The target is a drug:proton antiporter from Alphaproteobacteria.

Target sequence: MSLSISVTEDLETCFALRHQVFVEEQGVPVEEEQDALDGSATHLLALQDGVPVGTARIVFNGNTAKIGRVCVLSSTRGTGLGAKLIEAAVDAARARPGVTKAKLGAQIHALGFYEKLGFTAFGPVYDDAGIDHRDMVRDFT

Starting nanobody, numbered sequentially along the chain: QLQLVESGGGLVQAGGSMRLSCAASRSIADYLVGWHRQAPGKQRELVAKIYGRYITYADSVKGRFTISRDNTKNTVYLQMNSLKVEDTAVYYCAAIDYFEDADYWGQGTQVTVSS

Computed backbone of the complex, before any changes:
Amino acid sequence: MSLSISVTEDLETCFALRHQVFVEEQGVPVEEEQDALDGSATHLLALQDGVPVGTARIVFNGNTAKIGRVCVLSSTRGTGLGAKLIEAAVDAARARPGVTKAKLGAQIHALGFYEKLGFTAFGPVYDDAGIDHRDMVRDFT
Amino acid sequence: QLQLVESGGGLVQAGGSMRLSCAASRSIADYLVGWHRQAPGKQRELVAKIYGRYITYADSVKGRFTISRDNTKNTVYLQMNSLKVEDTAVYYCAAIDYFEDADYWGQGTQVTVSS
């Protein structure tokens, strides 16, 4: 049994995973799920024994990598795959010249999860899709 | 450990109304919360779910059932109107925590719709 997580050009598979989790499971309207950043973003794909099971997206802006669109299939929950996806996204961001930090928007009850992954909360609480969030940052220096 | 307790079920005549409650032992504001039902001899099916501002209904209940949330009471409701005999089932509340990677289920409440 093997897990691999890597940067991919296979956007169709990444979008299919996002559709299953965000649209079908969470109820995000299909017209809201993809955005204009998807075409230029870096995408990660997790394969378990060759089967797609999770994805994440990195959007670069200057020295900052914004990690988002992190999802795993329900069949893989409880395995720590979400944390492994975020660490792989951080590793990919660190490998890009000039990038010195990673950022993400975290739901309030998930701050502890991201803190264990080296992120620190900053800025005000804000609403995103009816859920309170804070931004978080992990510096590479 | 999150606990979910359903209440509000019972016997109701067809065409009637009933409200189910799912009381959580702590905040579920950031959870995907859903009502599912299982009729005898059938598979459990989603009835309605809420995640942040997003609400989804099964086609069989659209226009008749309404899911809502009161985060000050850690409670999710299912208002059921225009009830049909086909709505007879055990109704379960479920919540998904995407960060602890855990699903939580209540024990269920029986809804019986008589003709």
């Amino acid at each position: 049994m093997s897990l691999s997580i890597s940067v991919t050009e296979d956007l169709e598979t990444c979008f299919a995973l996002r559709h299953q989790v965000f649209v079908e499971e969470q109820g995000v309207p299909v017209e809201e799920e993809q955005d204009a950043l998807d075409g230029s973003a870096t995408h990660l794909l997790a394969l378990q024994d060759g089967v797609p099971v999770g994805t994440a997206r990195i959007v670069f802006n200057g020295n900052t990598a914004k990690i988002g669109r992190v999802c795993v299939l329900s069949s893989t929950r409880g395995t720590g795959l979400g944390a492994k996806l975020i660490e792989a996204a951080v590793d990919a961001a660190r490998a890009r010249p000039g990038v010195t930090k990673a950022k993400l928007g975290a739901q309030i009850h998930a701050l502890g999860f991201y803190e264990k992954l080296g992120f620190t909360a900053f800025g005000p609480v804000y609403d995103d899709a009816g859920i309170d969030h804070r931004d978080m940052v992990r510096d590479f220096t | 450990q999150l606990q979910l307790v359903e209440s509000g079920g019972g016997l109701v005549q067809a065409g009637g109304s009933m409200r189910l409650s799912c009381a959580a032992s702590r905040s579920i504001a950031d959870y995907l919360v859903g009502w599912h039902r299982q009729a005898p001899g059938k598979q459990r099916e989603l009835v309605a779910k809420i995640y942040g501002r997003y609400i989804t209904y099964a086609d069989s209940v659209k226009g008749r059932f309404t899911i809502s949330r009161d985060n000050t009471k850690n409670t999710v409701y299912l208002q059921m109107n225009s009830l049909k005999v086909e709505d007879t089932a055990v109704y379960y509340c479920a919540a998904i925590d995407y960060f602890e990677d855990a699903d939580y289920w209540g024990q269920g409440t029986q809804v019986t719709v008589s003709s």

Every complex here is a computed model, and every binding outcome a prediction rather than a measurement.

We begin with Y54->H, in the binder's CDR2, and what it does to predicted binding, relative to the starting design, is reduce it. The tyrosine lies against the target's loop residues G27, V28, P29 and A129 and hydrogen bonds to its E32. Histidine still covers G27 through P29 but loses A129 and E32, so the smaller, more polar ring may fill this site less well. The starting design remains our incumbent, the best so far, on which the next variant is built.

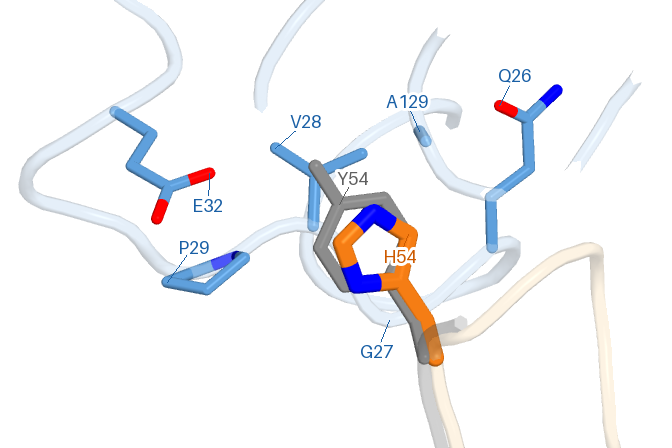
Y54->H beside target G27, V28, P29, E32 and A129, with the old side chain gray, the new one orange and target residues blue. Here and below, any dashes link polar atoms that lie close in one sampled model; the discussion ignores those that don't recur across predictions.

Versus the incumbent, G52->L/Y98->L is predicted to bind far worse. Binder G52, in CDR2, only grazes target A129, G130 and I131, while Y98, in CDR3, hydrogen bonds to target E25 and rests against E25, Q26 and R77. The variant cannot be placed reliably on the target, so we have no new contacts to read. Crowding at 52 or the loss of the tyrosine at 98 could each be responsible.

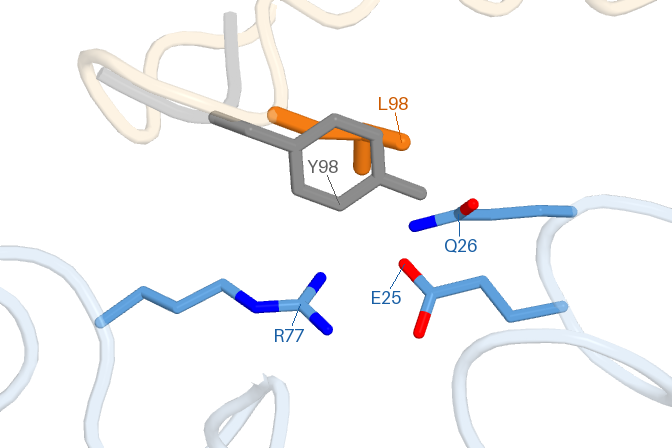
Y98->L with target E25, Q26 and R77.

The effect of S27->N/I96->R on modelled binding is detrimental. Binder position 27, in CDR1, makes no lasting contact with either side chain. In CDR3, I96 just brushes target E25 and R77; arginine forms a salt bridge with E25 but brings its positive charge close to that of R77. Binder L32 also loses its packing against target E25 and Q26. Repulsion and lost packing may outweigh the salt bridge, though neither swap is tested alone.

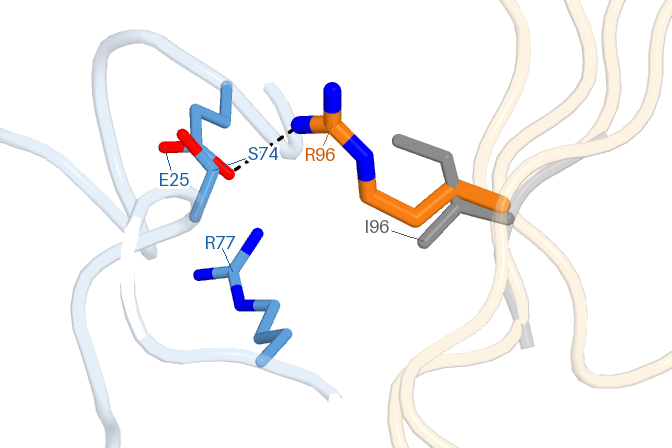
I96->R with target E25, S74 and R77.

Carrying D30->Y/I96->H, the binder is expected to bind better than the incumbent. In CDR1, D30 hydrogen bonds to the side chain and backbone of target H109 and touches I131, whereas tyrosine simply leans on H109. Histidine at binder position 96 has only a glancing contact with target R77. Elsewhere, binder L32 lets go of target E25 and Q26, and binder D97 loses its hydrogen bond to target H109. These losses do not explain the gain, and we cannot credit either swap separately. Both are carried forward.

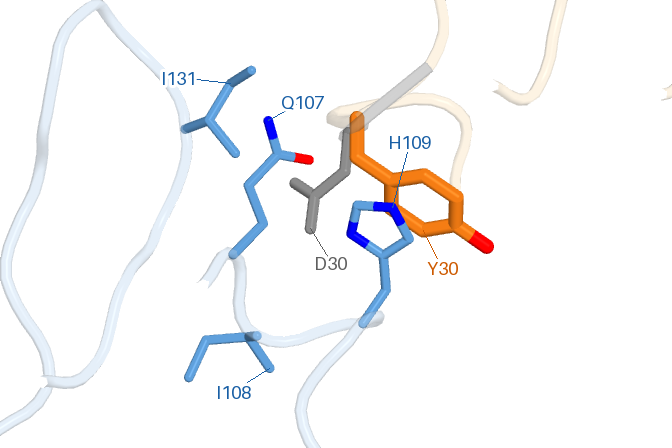
D30->Y with target Q107, H109 and I131.

When we assess Y51->N against the target, it is predicted to bind far less strongly than the incumbent. This CDR2 tyrosine sits against target Q26 and I131 and hydrogen bonds to Q107, linking stretches that lie far apart in the target's sequence. With asparagine, no dependable bound arrangement emerges. An amide can make hydrogen bonds too, but it probably lacks the reach and the broad surface needed here.

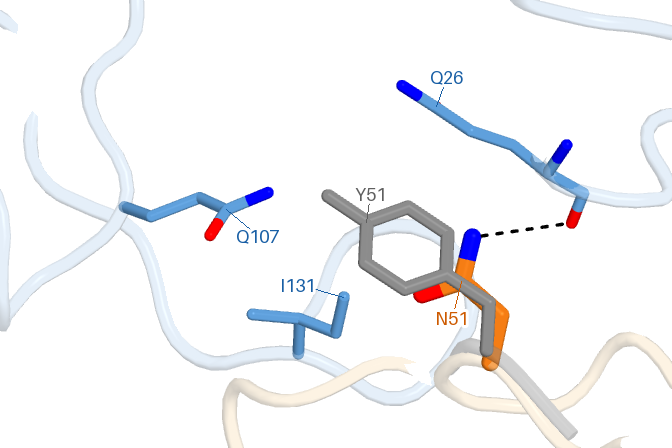
Y51->N with target Q26, Q107 and I131.

What F99->V does to computed binding, relative to the incumbent, is improve it. The CDR3 phenylalanine contacts target H109, A110 and F113, and valine keeps only the helical residues H109 and A110. Its neighbours gain, however: binder Y98 adds a hydrogen bond to target Q26, and binder D101 now touches target G78 and hydrogen bonds to its backbone. A smaller hydrophobic side chain may let the whole loop settle more comfortably. V99 joins the incumbent.

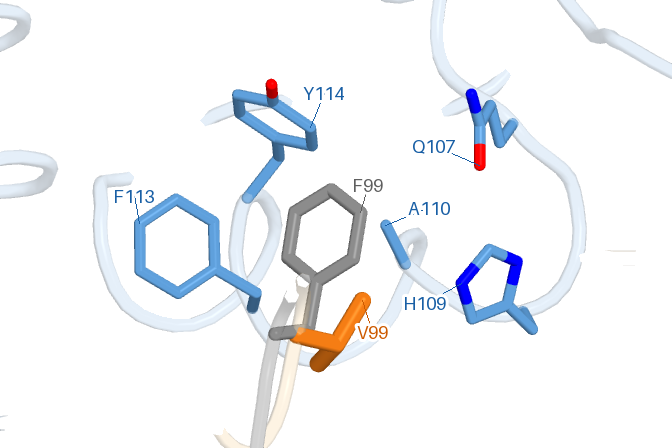
F99->V with target H109, A110, F113 and Y114.

Versus the incumbent, D101->Q binds about equally well in the prediction. Glutamine at this CDR3 position stays against the target's loop residues R77 and G78, while giving up the negative charge and the hydrogen bond to the G78 backbone. Apparently neither is essential. With nothing gained, the incumbent stands.

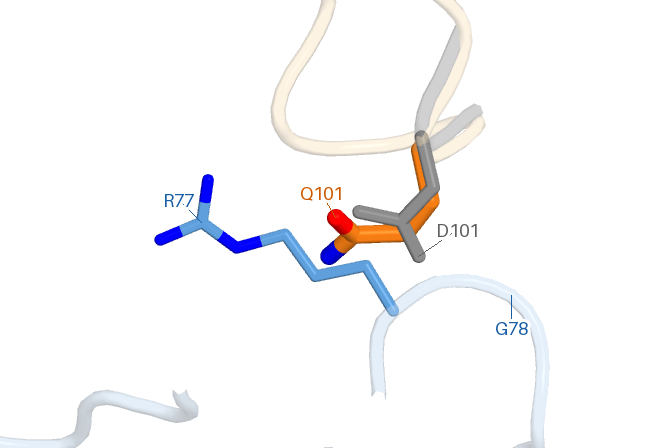
D101->Q with target R77 and G78.

The predicted effect of Y31->M/D101->E on binding is favorable. Binder position 31, in CDR1, has no persistent contact before or after. Glutamate at 101 does what aspartate does, lying against target R77 and G78 and hydrogen bonding to the G78 backbone. The contacts therefore leave the improvement unexplained; it could come from the longer acid's reach or from an indirect effect on CDR1. The two swaps enter the incumbent together.

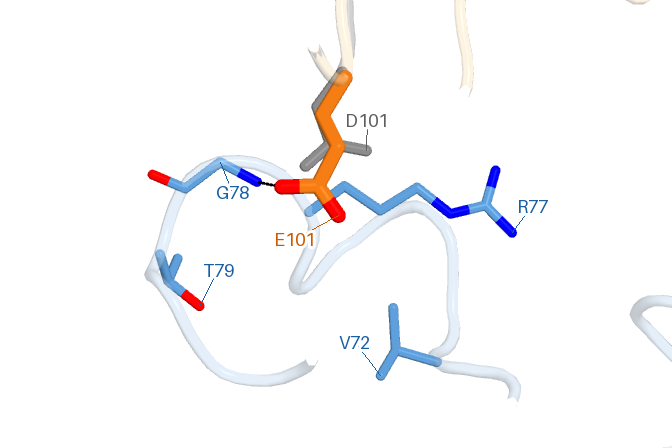
D101->E with target V72, R77, G78 and T79.

Carrying A29->I/V99->F, the binder is modelled as binding worse than the incumbent. In CDR1, A29 skims target I131, and isoleucine adds only a faint touch on G130. Phenylalanine at 99 keeps target H109 and A110 and also reaches Y114, so more contact need not mean a better design. The result agrees with the earlier preference for valine, although the swap at 29 may share the blame.

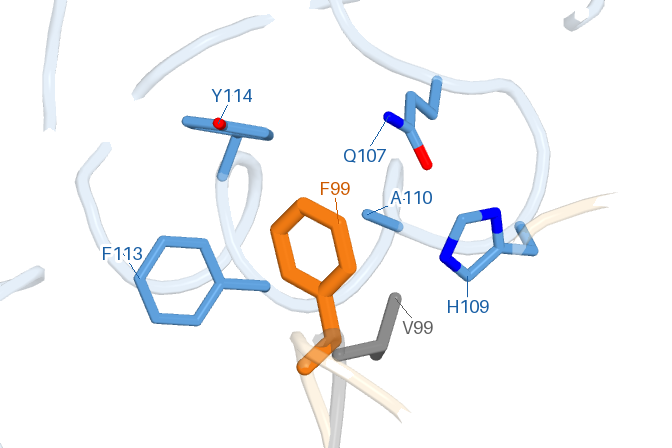
V99->F with target H109, A110, F113 and Y114.

Assessed against the target, A29->G/Y30->A is expected to bind about as strongly as the incumbent. Glycine at 29 retains the marginal contact with target I131, and alanine at 30 still meets target H109. That suggests the large ring at binder position 30 is dispensable. Neither swap is kept.

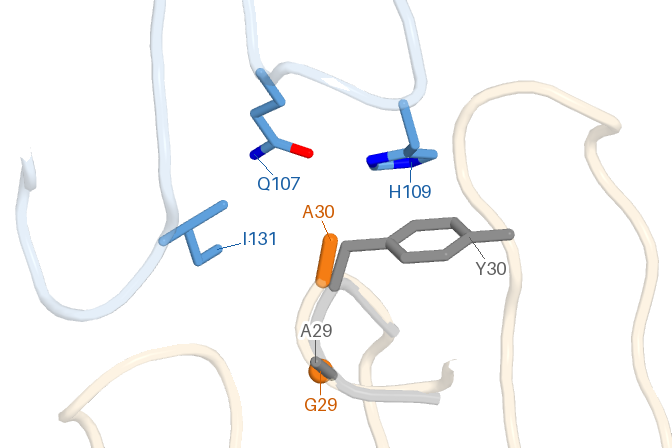
A29->G/Y30->A with target Q107, H109 and I131.

What Y30->S does to predicted binding, relative to the incumbent, is essentially nothing. Serine rests against target H109, as tyrosine and alanine do. An aromatic ring, a methyl group and a small polar group all seem acceptable, which points to a tolerant position. The binder keeps Y30.

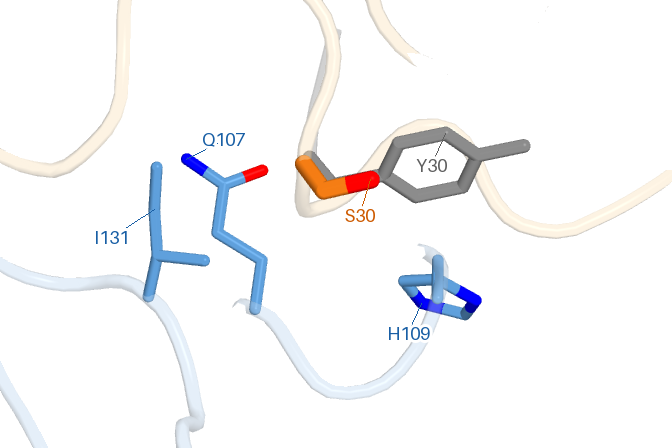
Y30->S with target Q107, H109 and I131.

Versus the incumbent, K49->N/Y54->V is computed to bind far worse. In CDR2, binder K49 hydrogen bonds to the backbone of the target's helical residues E24 and E25, and binder Y54 covers the target's G27 to P29 loop and A129 while bonding to E32. Both replacements are shorter, and the model finds no trustworthy placement for the variant. Lost reach is a plausible cause, but we cannot divide it between the swaps.

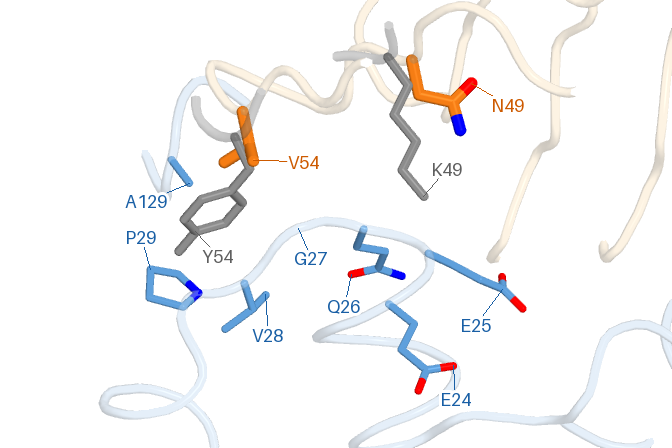
K49->N/Y54->V with target E24, E25, G27, V28, P29 and A129.

The effect of Y54->F on modelled binding is neutral. Removing the hydroxyl removes the hydrogen bond to target E32, yet the ring still covers target G27, V28, P29 and A129. Compare histidine, which loses A129 as well and fares worse. The likely lesson is that this site depends on a full-sized, hydrophobic ring more than on the hydrogen bond. The incumbent retains its tyrosine.

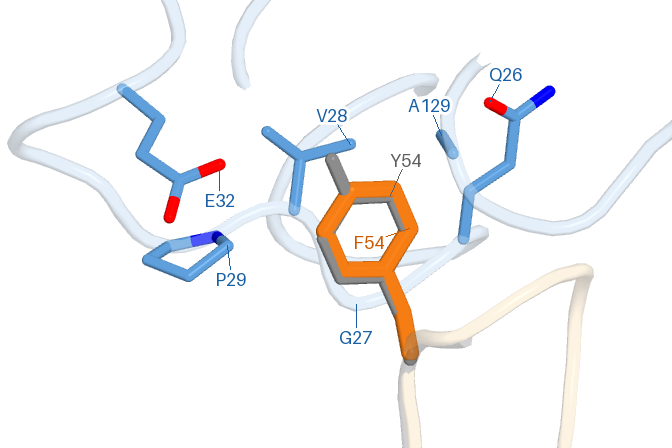
Y54->F with target G27, V28, P29, E32 and A129.

Carrying Y30->L/K49->Y, the binder is predicted to bind far worse than the incumbent. Leucine at 30 keeps target H109 and adds I131. Tyrosine at 49 preserves the hydrogen bonds to the backbone of target E24 and E25 and adds packing against E25 and Q26. Nothing in these contacts accounts for so large a drop. Since binder position 30 tolerates other swaps, suspicion falls on 49, where a flexible, positive lysine may suit an acidic stretch better than a bulky, neutral ring.

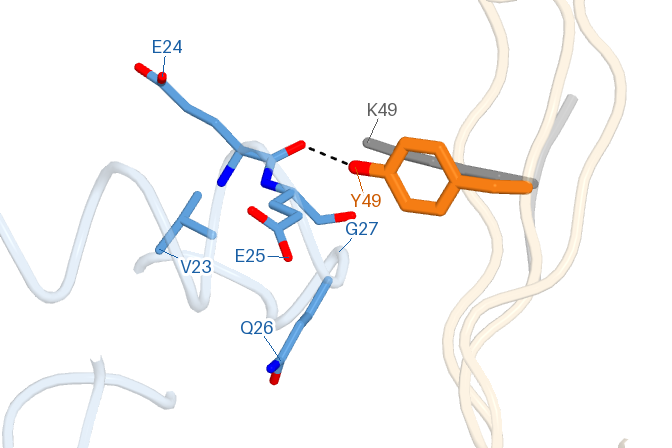
K49->Y with target E24, E25 and Q26.

When we assess Y98->W/V99->F, its computed binding is far weaker than the incumbent's. Binder Y98 hydrogen bonds to target E25 and Q26 and nestles against both of them and R77; tryptophan holds on to R77 alone. Phenylalanine at 99 touches target A110 but loses H109. A hydrogen bond that the incumbent's H96 now makes to target R77 disappears too. Either enlargement could be unseating CDR3.

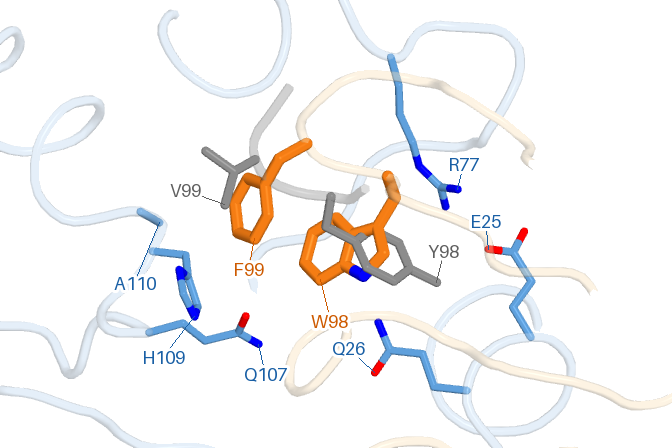
Y98->W/V99->F with target E25, Q26, R77, H109 and A110.

What Y98->W alone does to predicted binding, relative to the incumbent, is reduce it sharply. Tryptophan lies against target V21, Q26 and R77, but the hydrogen bonds to E25 and Q26 are gone, as is the one from binder H96 to target R77. This swap is thus enough for a large loss even with valine at 99. The bigger ring probably cannot reproduce the fit and hydrogen bonding of tyrosine, and the incumbent is unchanged.

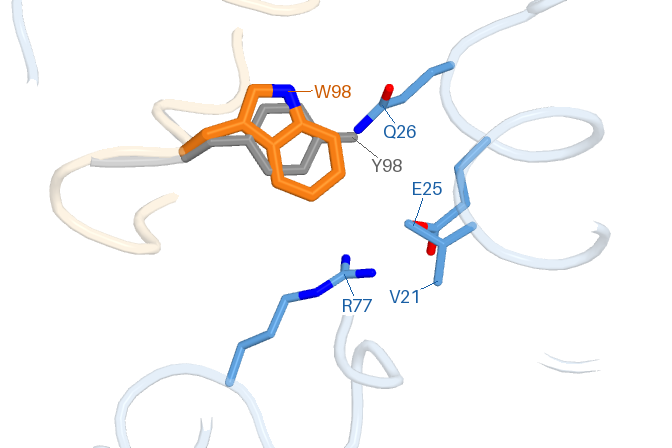
Y98->W with target V21, E25, Q26 and R77.

The best design overall carries D30->Y/Y31->M/I96->H/F99->V/D101->E. It is predicted to bind far better than the starting nanobody, and its interface is modelled with confidence.

Final sequence: QLQLVESGGGLVQAGGSMRLSCAASRSIAYMLVGWHRQAPGKQRELVAKIYGRYITYADSVKGRFTISRDNTKNTVYLQMNSLKVEDTAVYYCAAHDYVEEADYWGQGTQVTVSS

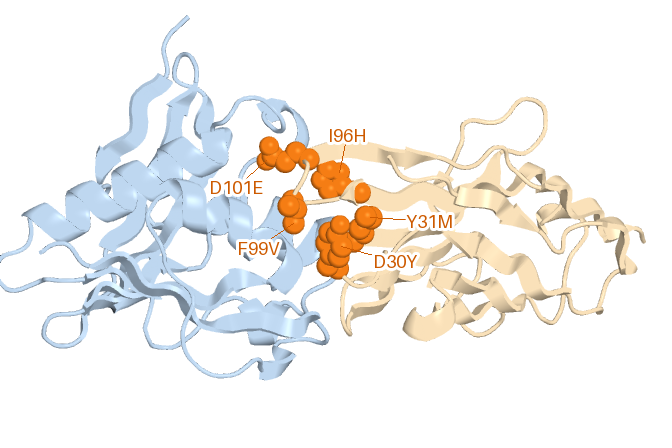
The whole final complex, with the target pale blue, the binder pale orange and the side chains that differ from the start as orange spheres.

So what does this target want from a binder? The predictions favor an interface carried by CDR2 and CDR3, with tyrosines that both pack and hydrogen bond: binder Y51 among target Q26, Q107 and I131, and binder Y98 among target E25, Q26 and R77. They favor tyrosine or phenylalanine at 54, over the target's G27 to P29 loop and A129. Lysine at 49, on the backbone of target E24 and E25, also looks preferred, though that evidence comes from paired swaps. Binder R53 forms a salt bridge with target E32 and a backbone hydrogen bond with A129, but no variant tests it.

Around that core, the predictions favor a compact valine at 99 against target H109 and A110. Histidine at 96 and glutamate at 101 sit well beside target R77, although each arrives with a partner swap, and binder position 30 accepts large or small side chains. They argue against asparagine at 51, histidine at 54 and tryptophan at 98, and, less certainly, against replacing the lysine at 49 or placing an arginine at 96 next to the target's own R77.